Target, the CCR4-Not complex component Not N-terminal domain-containing protein from Bilateria: MAASRKLQGEIDRCLKKVTEGVETFEDIWKKVHNATNSNQKEKYEADLKKEIKKLQRLRDQIKSWIASGEIKDKSTLLDNRKLIETVSDNNSLFITLAF

Starting design, an 88-residue minibinder: SIPREIRRLRALLNRGDNEFARRARRALSDLERALEPAKSGLPEAKERAADKLIDLVAIIMQVPPGMGAREIKAAFRRLARLVRRQLQ

The two are predicted to dock like this:
């Protein structure tokens, strides 16, 4: 029970980071689209790359938990994996590649 | 195959002579060069190839509507799936 509760806490923190990371990615993408010069655009593209890598690490953690068999309710993890995979048409290519 | 999908994507990018097309062709070539050493399975070589794929993603997402964005994104998606499988 205590170990299961601690694991659920880790999962909850990870899923919060997924939500925040998707929001951050979308914010950075808007900056790339609105950039006024190539130096600014390249800076935001680098920020976007960093955010993609963070989301990939979160996805890998979720996949590990699903594979481990330690989780009593996988539905929340699968819903958040789908959230990472669900984006506007402008972002669908990125999510496919990240995940 | 990866070489075939690279050729298909390159052909689509060669239809344009604009900043997007020039950047995308360069990033595609950088990916192509990184993929050969990655065949060895060395982690550093695989990481370099994965980095080049992400660079290409960021550029392809900016495809202008007049370049056949749907075709280019589809060709890139096919290539990317094969590359990810090789690098896993």
């Amino acid at each position: 029970m205590a170990a299961s509760r601690k694991l659920q806490g880790e999962i909850d923190r990870c899923l919060k980071k997924v939500t925040e990371g998707v929001e951050t990615f979308e914010d950075i993408w808007k900056k790339v689209h609105n950039a006024t010069n190539s130096n600014q655009k390249e800076k935001y593209e680098a920020d976007l790359k960093k955010e993609i890598k963070k989301l990939q690490r979160l996805r890998d953690q979720i996949k590990s938990w699903i594979a481990s068999g330690e989780i009593k309710d996988k539905s929340t993890l699968l819903d958040n994996r789908k959230l990472i995979e669900t984006v506007s048409d402008n972002n669908s290519l990125f999510i496919t590649l990240a995940f | 195959s990866i070489p075939r999908e690279i050729r298909r994507l390159r052909a689509l990018l060669n239809r344009g002579d604009n900043e997007f097309a020039r950047r995308a062709r360069r990033a595609l070539s950088d990916l192509e060069r990184a993929l050969e050493p990655a065949k060895s399975g060395l982690p550093e070589a695989k990481e370099r190839a994965a980095d080049k794929l992400i660079d290409l993603v960021a550029i392809i997402m900016q495809v202008p509507p007049g370049m056949g964005a749907r075709e280019i994104k589809a060709a890139f998606r096919r290539l990317a799936r094969l590359v990810r499988r090789q690098l896993q």

Binder helix 3 lies against a helical target surface that combines charged residues (Lys41, Glu45, Lys49, Lys53) with nonpolar ones (Trp29, Val32, Ile52). Together with helix 4, it also meets a hydrophobic stretch near the target's C-terminus, from Leu93 to Leu97. All structures and outcomes here are computed predictions, untested by experiment. Each variant is made from and compared with the reference, the best design so far.

## Variant 1: V57R/R84Q

Binder Val57, on helix 3, rests against target Phe94 and Leu97. Binder Arg84, on helix 4, touches Leu97 and hydrogen-bonds to its backbone, close to the like charge of target Arg59. As a result of V57R/R84Q, much predicted affinity is lost. The variant cannot be placed reliably on the target. A bulky cation may suit position 57 poorly, but this comparison does not separate the mutations.

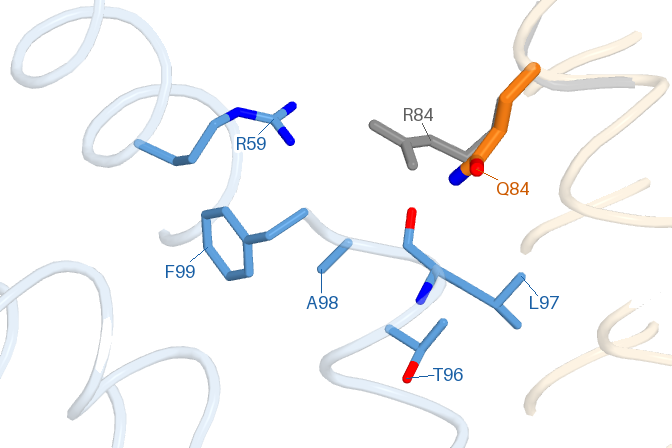
R84Q overlaid on the reference pose near target Arg59 and Leu97, with the old side chain gray, the new one orange and target residues blue. Dashes in these pictures mark polar contacts in a single prediction; a bond that most other predictions lack is treated as absent in the text.

## Variant 2: Q62R

Binder Gln62, on helix 3, lies against target Trp29 and Val32 and hydrogen-bonds to Lys41 and Glu45. Q62R strongly disfavors predicted binding, and no dependable binding geometry emerges. The glutamine amide can both donate and accept hydrogen bonds, whereas arginine only donates and probably repels target Lys41.

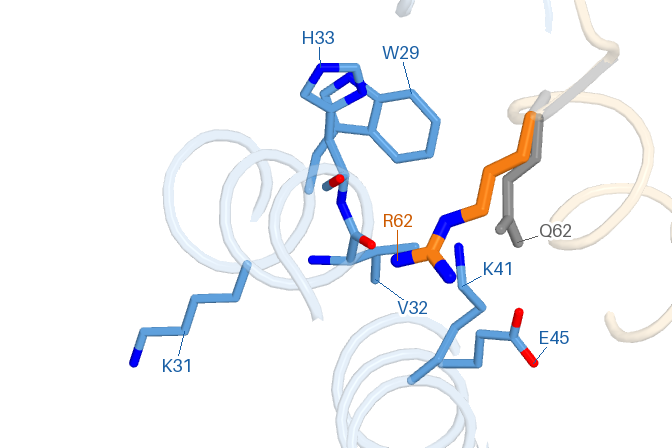
Q62R overlaid on the reference pose, with target Trp29, Val32, Lys41 and Glu45.

## Variant 3: A50N/R84Q

Binder Ala50, on helix 3, has no consistent partner, while binder Arg84 sits by target Leu97 and Arg59. Engineered into the reference, A50N/R84Q greatly tightens predicted binding, and both mutations are carried forward.

Asn50 hydrogen-bonds to target Gln56, and Gln84 keeps the Leu97 contacts without placing a positive charge beside Arg59. Binder Glu47 also gains a salt bridge to target Lys53. Added polar pairing and reduced repulsion may both contribute. The presence of R84Q here also points to V57R as the likelier liability in variant 1.

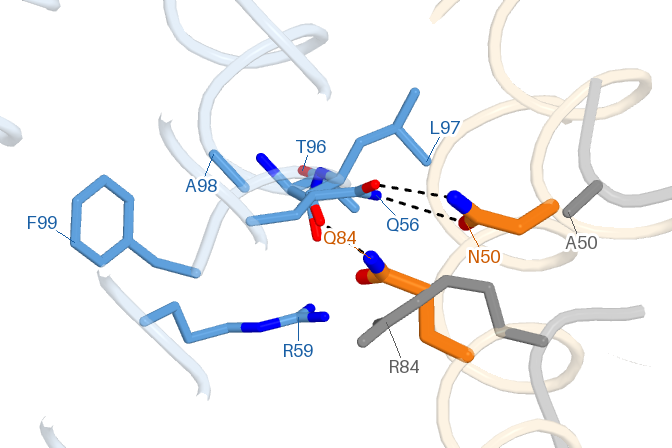
A50N and R84Q with target Gln56, Arg59, Thr96 and Leu97.

## Variant 4: E47W

Binder Glu47, on helix 3, forms a salt bridge with target Lys53. Modelled engagement of the target wanes sharply with E47W. The tryptophan finds no lasting contact, and farther along the helix, binder Met61 and Gln62 lose target Leu93 and Trp29, respectively. This position appears to need charge pairing more than hydrophobic bulk.

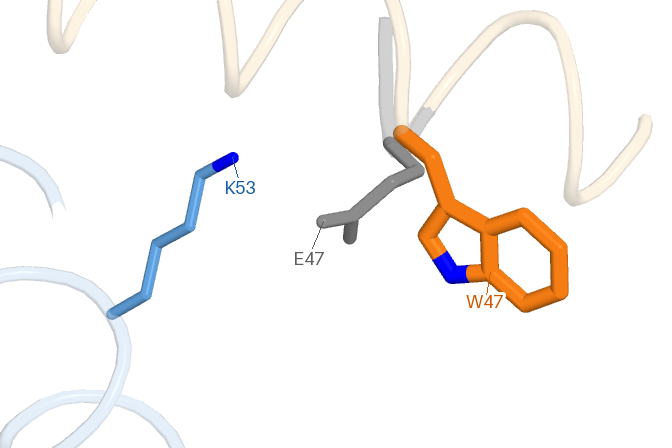
E47W with target Lys53.

## Variant 5: M61Y

Binder Met61, on helix 3, nestles among target Phe25, Trp29, Asn90 and Leu93. Versus the reference, M61Y is predicted to bind worse. Tyrosine trades Asn90 for target Phe94, including a backbone hydrogen bond, but binder Gln62 loses its contact with Trp29. The rigid ring may accommodate its neighbor less well than flexible methionine does.

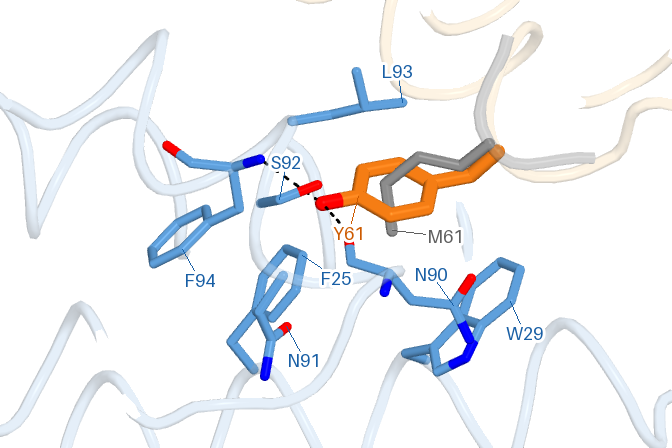
M61Y with target Phe25, Trp29, Leu93 and Phe94.

## Variant 6: A58I

Binder Ala58, on helix 3, touches only target Lys49. A58I seems to help predicted binding, and the variant becomes the reference. Isoleucine reaches target Glu45, Leu48 and Ile52 as well as Lys49. Binder Asp51 also settles against Lys49, while binder Met61 leaves target Asn90. The larger side chain probably fills space lined by nonpolar residues and the aliphatic stems of charged ones.

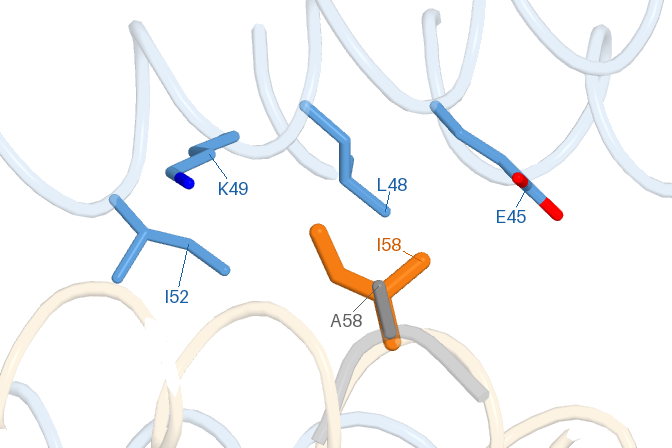
A58I with target Glu45, Leu48, Lys49 and Ile52.

## Variant 7: I54L/Q84W

Binder Ile54, on helix 3, lies across target Lys49, Ile52 and Lys53. Binder Gln84 touches target Leu97 and hydrogen-bonds to the backbone there and at Thr96. With I54L/Q84W, predicted affinity is essentially neither gained nor lost, so the reference stands.

Leu54 keeps the same partners, while Trp84 exchanges its earlier contacts for packing against target Arg59. Binder Asp51 gains a salt bridge to Lys49, but some contacts with target Phe25 and Leu93 disappear. These changes may offset one another.

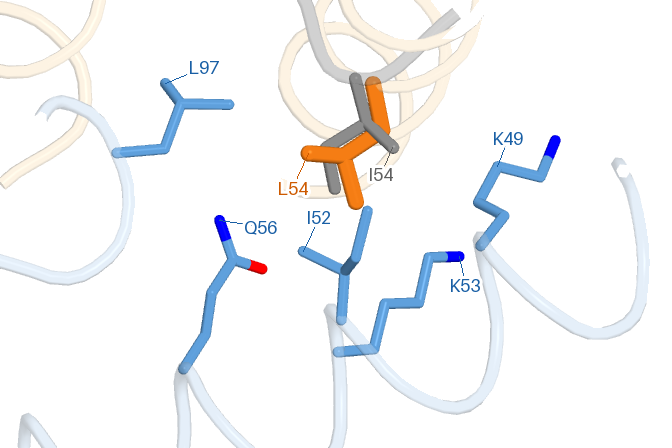
I54L with target Lys49, Ile52 and Lys53.

## Variant 8: I54Q

Binder Ile54 presents a branched hydrocarbon to target Lys49, Ile52 and Lys53. Within this part of the interface, I54Q disfavors predicted binding. Glutamine retains Lys49 and Ile52 but loses Lys53, while binder Asp51 gains a salt bridge to Lys49. A polar amide is probably a poorer cover for Ile52 and the lysine stems.

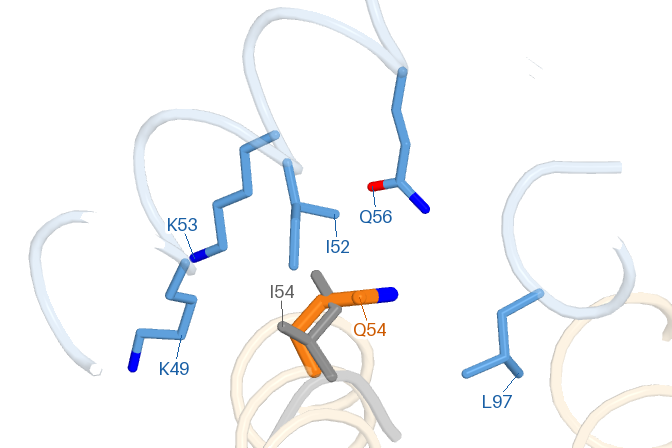
I54Q with target Lys49, Ile52 and Lys53.

## Variant 9: D55W

Binder Asp55, on helix 3, pairs with the charge of target Lys49. Introduced into the reference, D55W roughly preserves predicted binding and is not retained. Tryptophan lies against target Glu45 and Lys49, and binder Asp51 takes over the salt bridge, which plausibly compensates for the missing carboxylate.

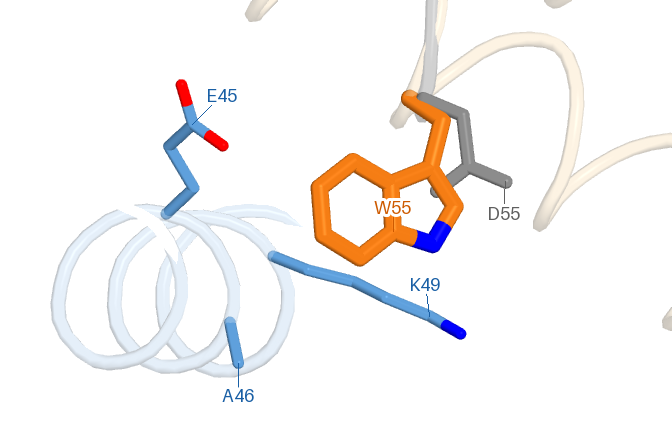
D55W with target Glu45, Ala46 and Lys49.

## Variant 10: V57G/R77K

Binder Val57 contacts target Leu93 and Leu97. Binder Arg77, on helix 4, touches Leu93 and hydrogen-bonds to target Ser92. Computed engagement by the V57G/R77K variant persists about unchanged, and neither mutation is kept. Gly57 only grazes Leu97, while Lys77 maintains the hydrogen bond and lies along target Ser92, Leu93 and Thr96. Either the valine contributes little or the lysine makes up for its removal.

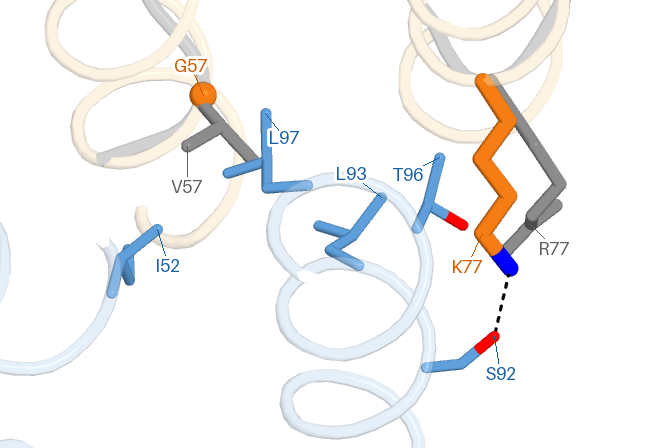
V57G and R77K with target Ser92, Leu93, Thr96 and Leu97.

## Variant 11: I58V/R77P

Binder Ile58 contacts target Glu45, Leu48, Lys49 and Ile52, and binder Arg77 meets target Ser92 and Leu93. I58V/R77P is predicted to bind about as well as the reference, which stays in place. Val58 keeps all its partners except Ile52. Pro77 touches target Leu97 instead, and other binder contacts with Leu93 and Lys49 lapse. Valine may preserve enough packing, but the contacts do not explain why proline, usually disruptive in a helix, is tolerated.

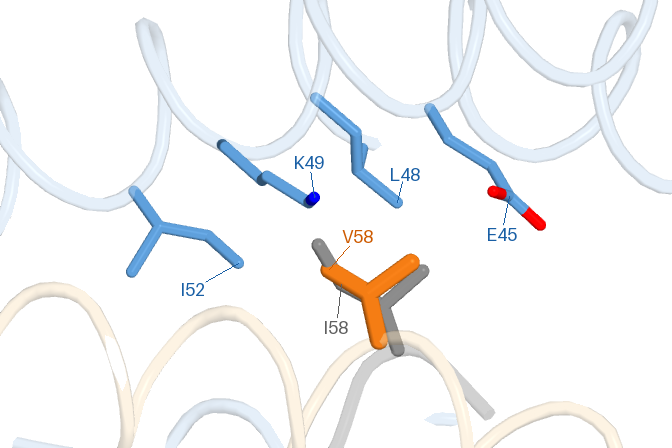
I58V with target Glu45, Leu48, Lys49 and Ile52.

## Variant 12: R77A

Binder Arg77, with its hydrogen bond to target Ser92 and contact with Leu93, is now mutated alone. R77A seems not to matter for predicted binding and is not adopted. Alanine loses the hydrogen bond and scarcely reaches Leu93, suggesting that the arginine's interactions are dispensable.

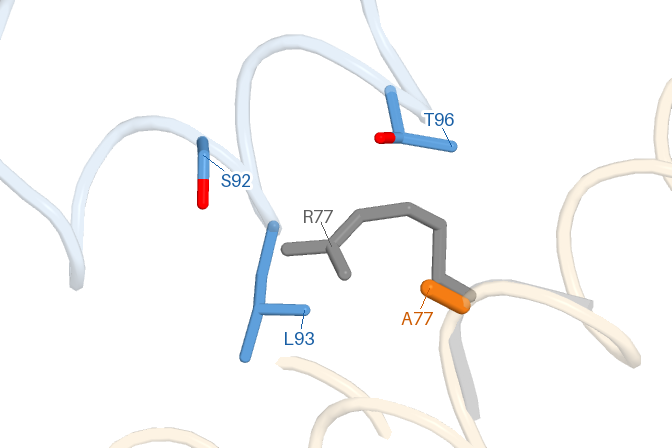
R77A with target Ser92, Leu93 and Thr96.

## Variant 13: V57E

Binder Val57 makes nonpolar contacts with target Leu93 and Leu97. As a result of V57E, predicted affinity is gained, and this variant becomes the reference.

Glutamate lies against target Phe94 and Thr96, hydrogen-bonding to the backbone of Ile95 and Thr96 and to the Thr96 side chain. Binder Leu53 and Ile54 also gain contact with Thr96, although some packing against target Phe25, Leu93 and Leu97 is lost. The carboxylate probably anchors this stretch through its backbone amides and hydroxyl, which offer polar partners amid hydrophobic side chains.

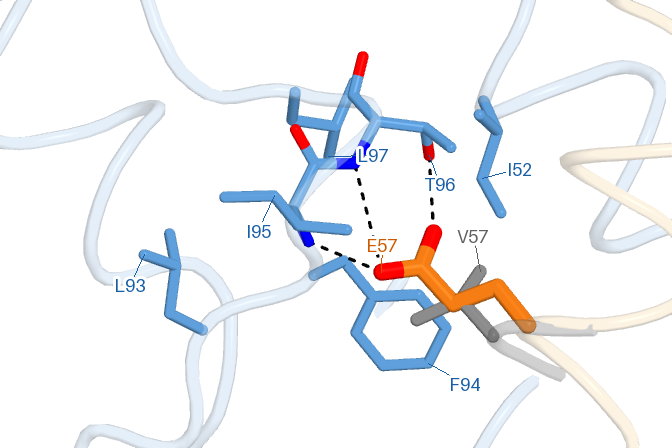
V57E with target Phe94, Ile95 and Thr96.

## Variant 14: E57K

Binder Glu57 holds target Ile95 and Thr96 through hydrogen bonds. The charge reversal E57K disfavors predicted binding. The binder shifts, Lys57 meets target Asp89, and contacts from binder Leu53, Ile54 and Phe76 to the Ile95–Thr96 segment disappear. Lysine cannot accept hydrogen bonds, which likely explains the release of that segment.

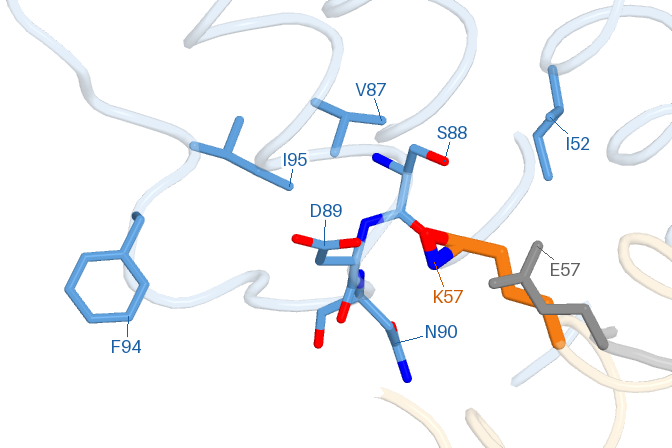
E57K with target Asp89, Phe94 and Ile95.

## Variant 15: F76L

Binder Phe76, on helix 4, rests on target Ile95. Built into the reference, F76L leaves predicted binding much the same and is not carried forward. Leucine makes no persistent target contact, and binder Gln84 loses its hydrogen bond to the Ile95 backbone. Neither interaction appears essential.

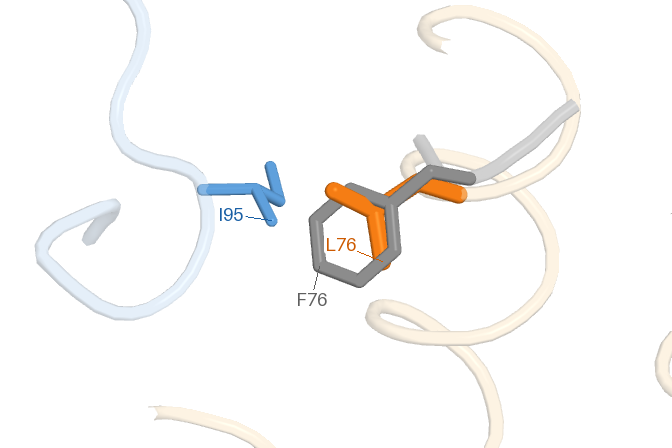
F76L with target Ile95.

## Variant 16: E57R/F76I

Binder Glu57 engages target Phe94 through Thr96, and binder Phe76 touches Ile95. Modelled engagement by the E57R/F76I variant wanes steeply. The binder repositions, with Arg57 forming a salt bridge and a backbone hydrogen bond to target Asp89. Ile76 has no regular partner, and binder Leu53 and Ile54 leave Thr96. The resemblance to E57K implicates the loss of glutamate, although F76I may add to the cost.

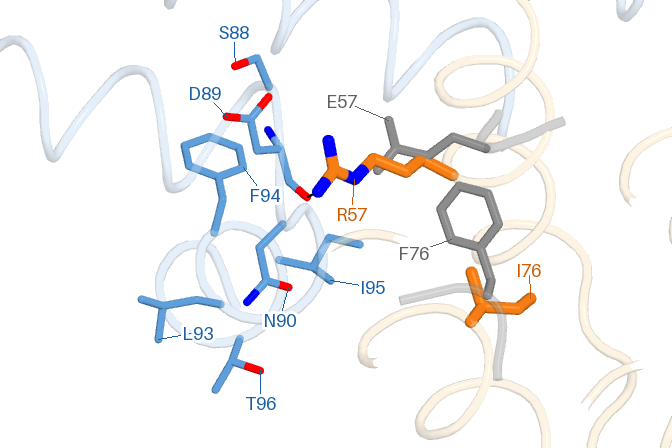
E57R and F76I with target Asp89, Phe94, Ile95 and Thr96.

## Best design and target preferences

The best design is variant 13, which carries A50N/V57E/A58I/R84Q and is predicted to bind far better than the start: SIPREIRRLRALLNRGDNEFARRARRALSDLERALEPAKSGLPEAKERANDKLIDLEIIIMQVPPGMGAREIKAAFRRLARLVQRQLQ

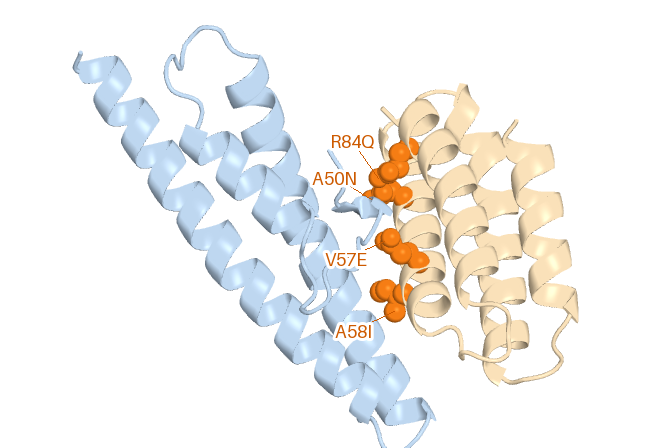
The final complex, with the target pale blue, the binder pale orange and the side chains changed by A50N/V57E/A58I/R84Q as orange spheres.

The predictions favor an interface carried mainly by binder helix 3. Aliphatic side chains at positions 54 and 58 cover the target surface around Lys49 and Ile52, and methionine at 61 meets target Trp29 and Phe94. Around them, matched polar groups are preferred: an acid at 47 for target Lys53, glutamine at 62 for target Lys41 and Glu45, and glutamate at 57 for target Ile95 and Thr96. Asparagine at 50 and neutral glutamine at 84 are favored as a pair, with their separate contributions unresolved.

Binder positions 55, 76 and 77 tolerate at least some substitution. The predictions argue against positive charge at 57 or 62, a polar amide at 54, and large aromatic replacements at 47 or 61.